The target was a DUF222 domain-containing protein from Nocardia mangyaensis.

Target sequence: MLRSAPEQHAATVAGQLRLGSGFATAERPDIIERLSSLDNALAAFLSDAVELELSMKDRDRPGQATTLQCWLTGWPRLVSTSSHQALTASLVEVRDDLRRQLDDVKSRNAPQRNRQTL

Starting binder sequence: DRRDVSGYLEYDERRERYSLRLEINGVYFEVRFGSVRDLYYFFDNFKDYFEDEEEALYYMEEFKRLLQ

In silico complex, binder last:
């Protein structure tokens, strides 16, 4: 059977993450693990509504910058950037910043908001 | 009272998604969506980024034309 009922999957780092410039494919498992605490913040969203991209410019050079981008369907792109030279510290920083932004998105969707004020 | 809005709409064939890039009064947005309904969702959720509700409605109507 080529078709089954649609699966309703919560978004996860492992399912949504793309590695952009600055990272090798072989690094993916370690990066997923280091970002995995984002899974809690992503759980409110379906997997087909979330895109993640991690990139780094000037890796191991003075201008090194790590950028984590997140697209939620229908929301402005969320962006977190770190200038930390240590890879682990830069990943922690962009992870925590994106978690905060995702939490803000969820609070804006609280059921009590009046969507008829226009 | 000056409104400073620029933007463009792009369709990504590979992802089967529209990407709308906006600059509204110096604030930059990038939104990905699959249908006009997703765009309404964006404006409904971000009307607070506009000066008032009349401004939000104005830009919602302008961007609806881009999708038709």
């Amino acid at each position: 059977m080529l078709r089954s009922a649609p699966e309703q999957h919560a978004a996860t780092v492992a399912g949504q993450l793309r590695l952009g410039s600055g990272f090798a494919t072989a690094e993916r498992p370690d990066i997923i693990e280091r970002l995995s605490s984002l899974d809690n913040a992503l759980a409110a969203f379906l997997s087909d509504a979330v895109e993640l991209e991690l990139s780094m410019k000037d890796r191991d050079r003075p201008g090194q910058a790590t950028t984590l981008q997140c697209w939620l369907t229908g929301w402005p792109r969320l962006v977190s950037t770190s200038s930390h030279q240590a890879l682990t510290a830069s990943l922690v920083e962009v992870r925590d910043d994106l978690r905060r932004q995702l939490d803000d998105v969820k609070s804006r969707n609280a059921p009590q908001r009046n969507r008829q004020t226009l | 009272d000056r409104r400073d809005v620029s933007g463009y709409l792009e369709y990504d064939e590979r992802r089967e998604r529209y990407s709308l890039r906006l600059e509204i009064n110096g604030v930059y947005f990038e939104v990905r969506f699959g249908s006009v309904r997703d765009l309404y969702y964006f404006f409904d959720n971000f009307k607070d980024y506009f000066e008032d509700e009349e401004e939000a409605l104005y830009y919602m109507e302008e961007f609806k034309r881009l999708l038709q």

All structures and outcomes described here were computed, so they are plausible predictions that no experiment has verified.

## Variant 1: R15F

R15F was predicted to diminish binding relative to the starting design. The swap replaced a charged residue in a binder loop with an aromatic one. Neither design could be placed reliably on the target, so no contacts were available to explain the difference. The starting design remained the current lead.

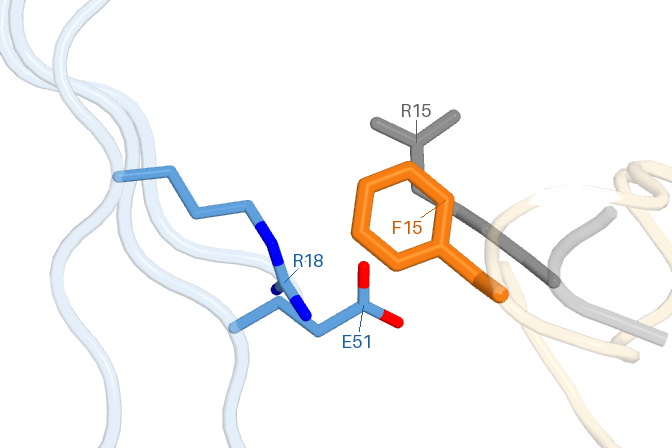
R15F near target R18 and E51, with the old side chain in gray, the new one in orange and target residues in blue. Throughout, dashed lines are the polar contacts of just the one model drawn; the discussion ignores those that don't recur across predictions.

## Variant 2: G34Y

Predicted affinity was higher with G34Y, which became the current lead. The binder now adopted a well-defined pose, in which the new loop tyrosine hydrogen-bonded to the backbone of target D48 and rested against target T73. Glycine has no side chain to offer, so the ring and hydroxyl probably supplied an anchor that had been missing.

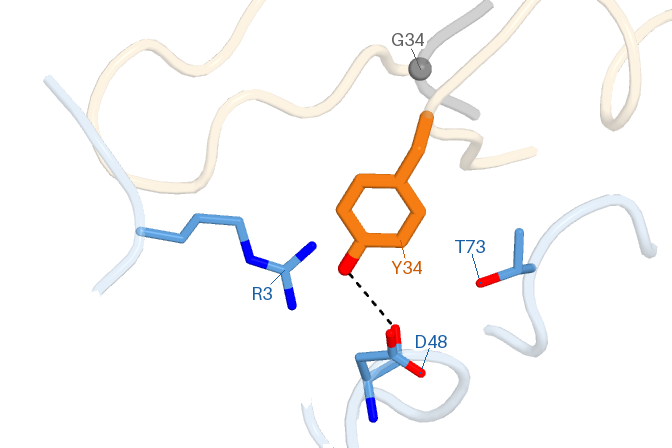
G34Y with target R3, D48 and T73.

## Variant 3: E16T/R32Y

The double swap E16T/R32Y was predicted to be highly damaging and was discarded. In the current lead, E16, on the binder's second strand, made no lasting target contact. R32, on the third strand, lay against target E51 and W71, formed a salt bridge with E51 and shared a backbone hydrogen bond with target G74. The variant had no dependable pose. Loss of the arginine's charge was the likelier cause, although the swaps were not separated here.

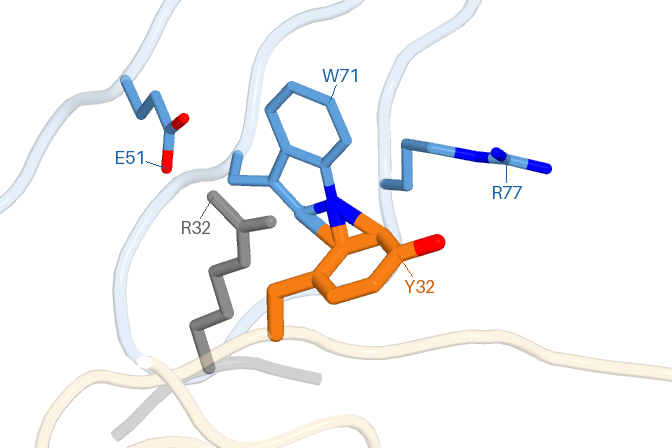
R32Y with target E51, W71 and R77.

## Variant 4: Y41E

With Y41E, the binder was predicted to bind worse, and Y41 was retained. This tyrosine, on the binder's first helix, had hydrogen-bonded to target W75 and touched both W75 and N114. After the swap, the binder's placement became uncertain. A charged glutamate was probably a poor substitute for a broad ring beside a tryptophan.

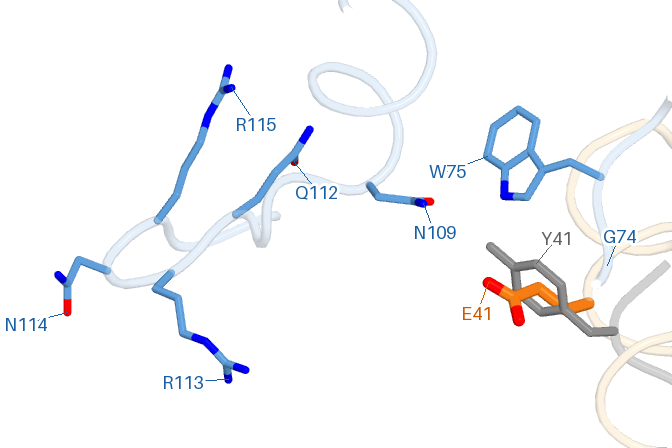
Y41E with target G74, W75, N109 and Q112 to R115.

## Variant 5: S35D

S35D was predicted to be tolerated, with no clear gain, and was not carried forward. Neither serine nor aspartate at this binder loop position engaged the target consistently, which may explain why the added charge mattered little.

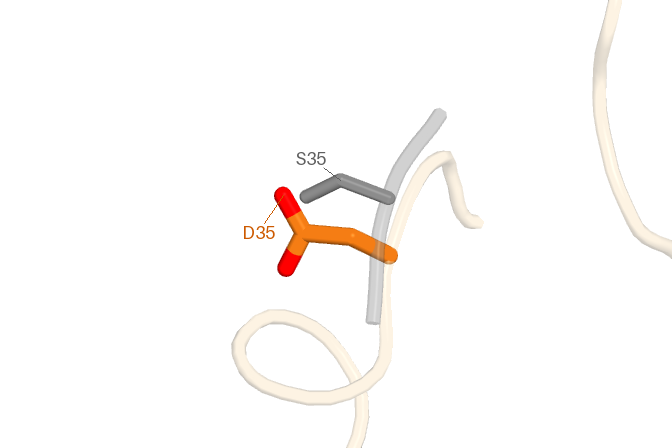
S35D, with no target residue close enough to be drawn.

## Variant 6: D38P

Predicted affinity fell sharply with D38P, leaving the current lead in place. D38, in the binder's first helix, had rested against target T73, whereas the proline variant lacked a reliable pose. Proline restricts the backbone and cannot donate a backbone hydrogen bond, so it may have distorted the helix as well as removing the aspartate contact.

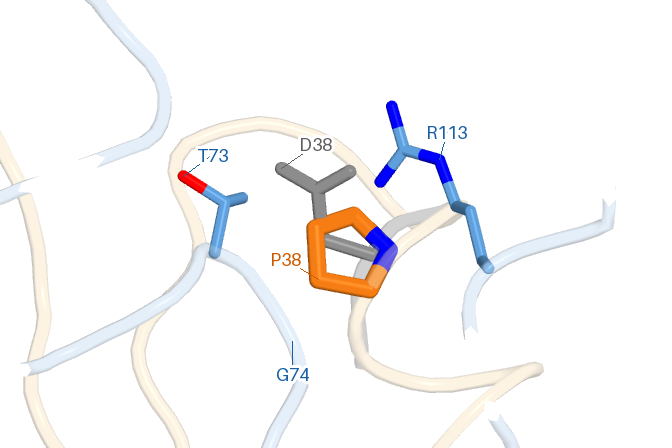
D38P, with the variant laid onto the earlier design's pose beside target T73, G74 and R113.

## Variant 7: E16A

E16A left predicted binding essentially unchanged and was not adopted. Neither side chain at this position on the binder's second strand held a contact with the target. That the glutamate was dispensable supported the inference that R32Y had caused most of the damage in variant 3.

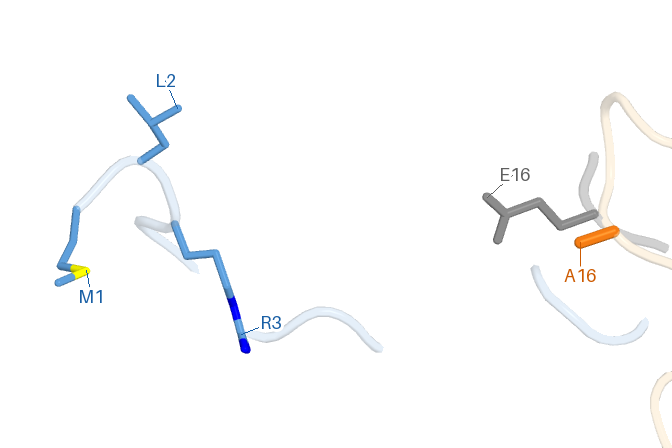
E16A with target M1, L2 and R3.

## Variant 8: E30D/Y34G

Together, E30D/Y34G were predicted to diminish binding, and the pair was dropped. E30, on the binder's third strand, had lain against target W71 and R77, with a hydrogen bond to W71 and both a salt bridge and a backbone hydrogen bond to R77. Binder Y34 had contacted target D48 and T73. The variant no longer docked in a defined way. Since the design had also lacked a reliable pose before G34Y, restoring glycine may have been enough to explain this, but the effect of E30D was not isolated.

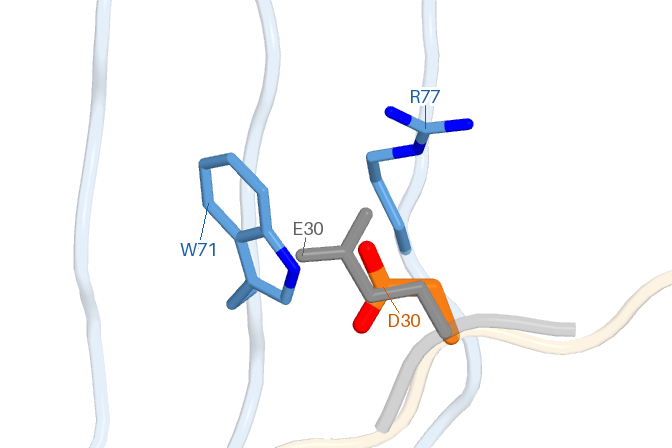
E30D with target W71 and R77.

## Variant 9: F33Y/N45D

The F33Y/N45D variant was predicted to bind worse than the current lead and was set aside. Binder F33, on the third strand, had only grazed target T73, and binder N45, in the first helix, had only grazed target R113. Although these contacts were marginal, the pose became unreliable. The added hydroxyl or the new negative charge could have been responsible, and the contacts did not distinguish between them.

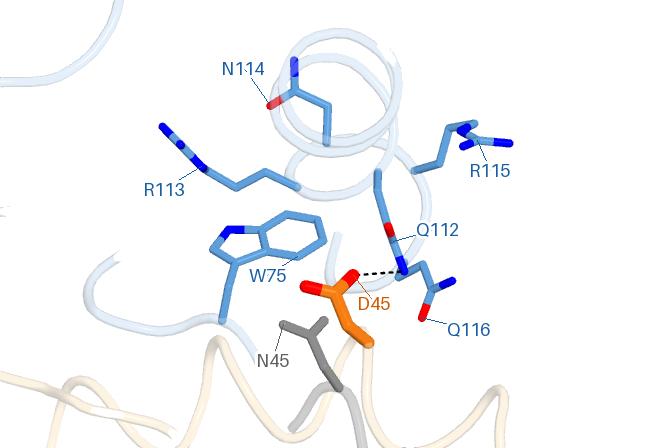
N45D with target W75 and Q112 to Q116.

## Variant 10: R37E

R37E was predicted to boost binding and became the current lead. This position in the binder's first helix had no persistent target contact before or after the charge reversal. Nearby, however, binder Y41 gained contacts with target G74 and P111. The benefit was therefore probably indirect, perhaps through a small adjustment in how the helix sat.

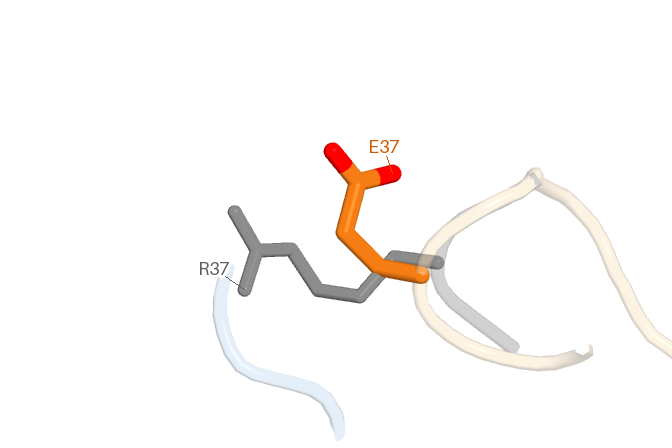
R37E, with no target residue within drawing range.

## Variant 11: R32M

A large drop in predicted affinity followed R32M, so the arginine was kept. Binder R32 had bridged to target E51, lain against E51 and W71, and bonded through its backbone to target G74. With methionine, no trustworthy pose remained. A long, flexible side chain was apparently insufficient without the positive charge that paired with E51.

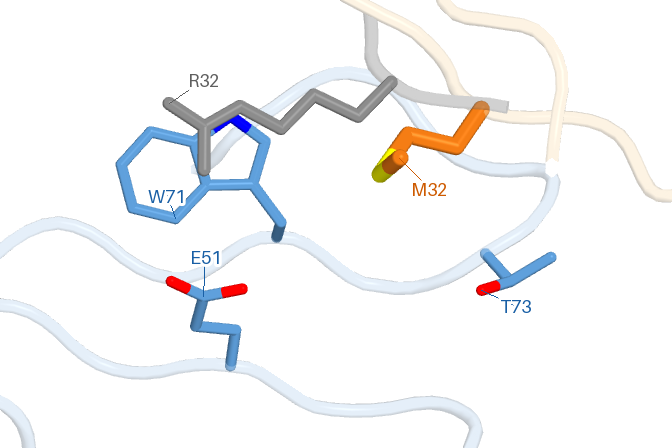
R32M with target E51, W71 and T73.

## Variant 12: R32Q

R32Q was predicted to bind much worse and was rejected. The defined pose, with binder R32 against target E51, W71 and G74, was again lost. Glutamine can donate hydrogen bonds but cannot form a salt bridge. Aromatic, nonpolar and neutral polar replacements had all fared badly, suggesting that this site needed arginine's combination of charge and reach.

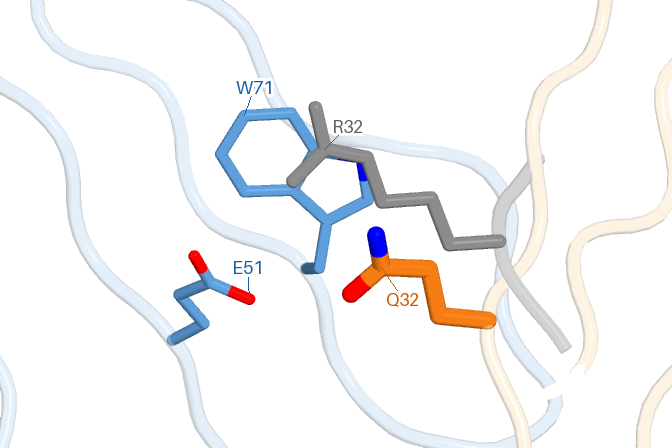
R32Q with target E51 and W71.

## Variant 13: F42Y

F42Y was predicted to diminish binding greatly, and the current lead stood. F42, in the binder's first helix, had sat against target P76, whereas the tyrosine contacted target T73 and G74 in a shifted pose. Binder Y49 took up contact with P76, but binder R17 and R32 lost their close packing with target E51, and binder E30 lost its salt bridge to target R77. The hydroxyl probably did not fit the nonpolar site, displacing the binder at the expense of its strand contacts.

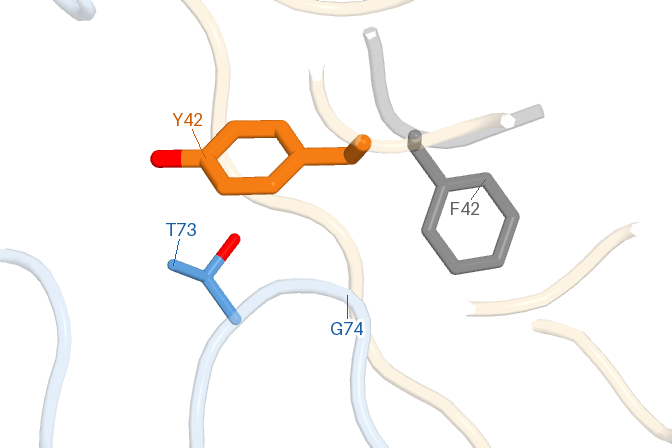
F42Y with target T73 and G74, with the old binder laid onto the new pose.

## Variant 14: F46Y

Predicted affinity was lower with F46Y, which was not retained. Both rings at this position in the binder's first helix lay against target W75 and P76, but in the variant binder Y41 lost contact with target P111. The local contacts did not directly explain the decline, though a polar hydroxyl may have been poorly accommodated beside this nonpolar surface.

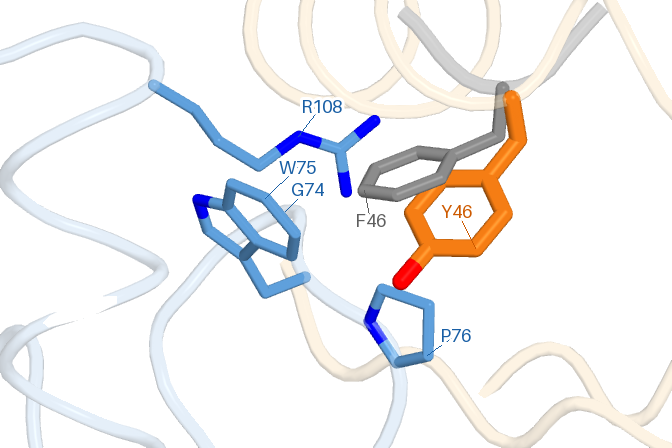
F46Y with target G74, W75, P76 and R108.

## Variant 15: E30D

On its own, E30D was predicted to be advantageous, and it became the current lead. The shorter acid on the binder's third strand kept the hydrogen bond to target W71 and all the interactions with target R77, giving up only the packing against W71. No new contact accounted for the gain, although the less flexible aspartate may have held the same bonds at a lower entropic cost. The result also pointed to Y34G as the likely liability in variant 8.

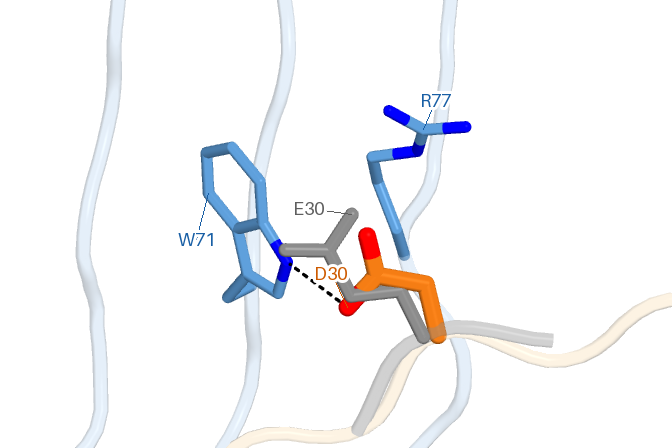
E30D with target W71 and R77.

## Variant 16: V36E

The V36E swap was predicted to be damaging and was discarded. Neither residue at this position in the binder's first helix maintained contact with the target, so the interface offered no explanation. Replacing a nonpolar side chain with a charged one may have disturbed the binder's own packing.

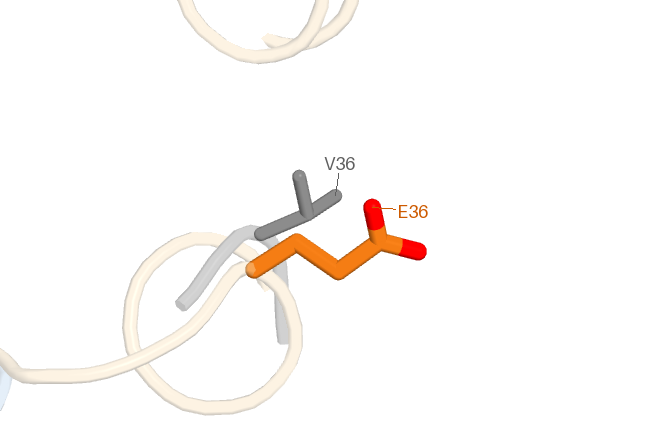
V36E, with no target residue near enough to be shown.

## Variant 17: R17K/L67M

R17K/L67M was predicted to boost binding substantially and took over as the current lead. On the binder's second strand, K17 preserved the salt bridge to target E51 but not the packing that arginine had added. Position 67, in the second helix, had no lasting target contact as leucine or methionine. Elsewhere, binder Y34 lost contact with target T73, and binder R14 came close to the like-charged target R18. These changes did not explain so large a gain, and neither swap could be credited alone.

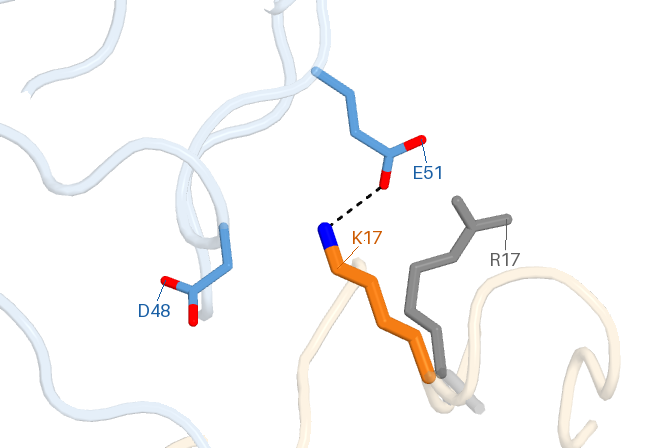
R17K with target D48 and E51.

## Variant 18: F46Y

In this new background, F46Y was predicted to bind much worse and was not kept. The ring again lay against target W75 and P76. Binder K17 gained packing with target E51, while binder N45 lost its contact with W75. In both tests a neighboring helix residue had lost a contact, suggesting that the hydroxyl unsettled the fit of this helix.

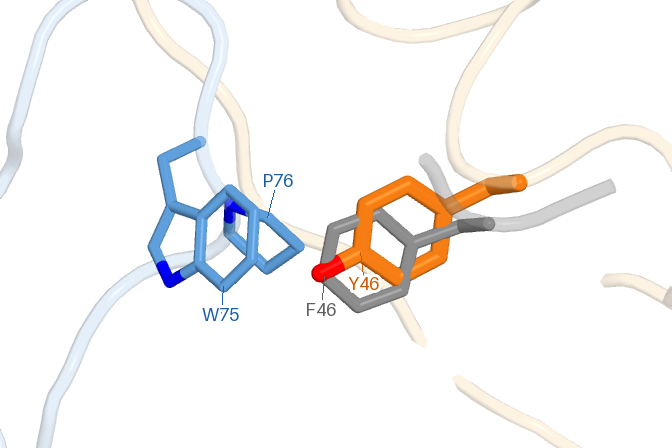
F46Y with target W75 and P76.

## Final design and target preferences

The best design was variant 17, which carried R17K, E30D, G34Y, R37E and L67M. It had a well-defined modelled interface and was predicted to bind far better than the starting design.

Final binder sequence: DRRDVSGYLEYDERREKYSLRLEINGVYFDVRFYSVEDLYYFFDNFKDYFEDEEEALYYMEEFKRLMQ

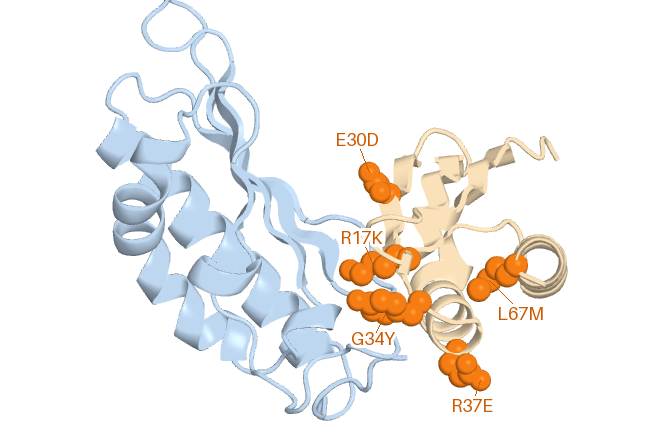
The final complex, with the target in pale blue, the binder in pale orange and side chains that differ from the start as orange spheres.

The predictions favored a binder whose third strand formed backbone hydrogen bonds with target G74 and R77, supported by complementary charges. Arginine was preferred at binder position 32, against target E51 and W71, and an acid at position 30, best aspartate, against W71 and R77. Binder R15 and K17 also formed salt bridges with E51, although R14 and R15 lay near the like-charged target R18. Tyrosine was favored over glycine at position 34, where it reached the backbone of target D48.

The target loop from T73 to P76 called for mostly aromatic and nonpolar partners. Binder F29, F42 and F46 covered P76, while V31, Y41, N45 and F46 met W75. Y41 also hydrogen-bonded to target N109, and D38 rested against target T73. Away from the contacts, glutamate was favored over arginine at binder position 37, and the single swaps at positions 16 and 35 made little difference.

The predictions argued against removing the positive charge at binder position 32, adding a hydroxyl to F42 or F46, placing proline at position 38, or putting glutamate at position 36 or 41.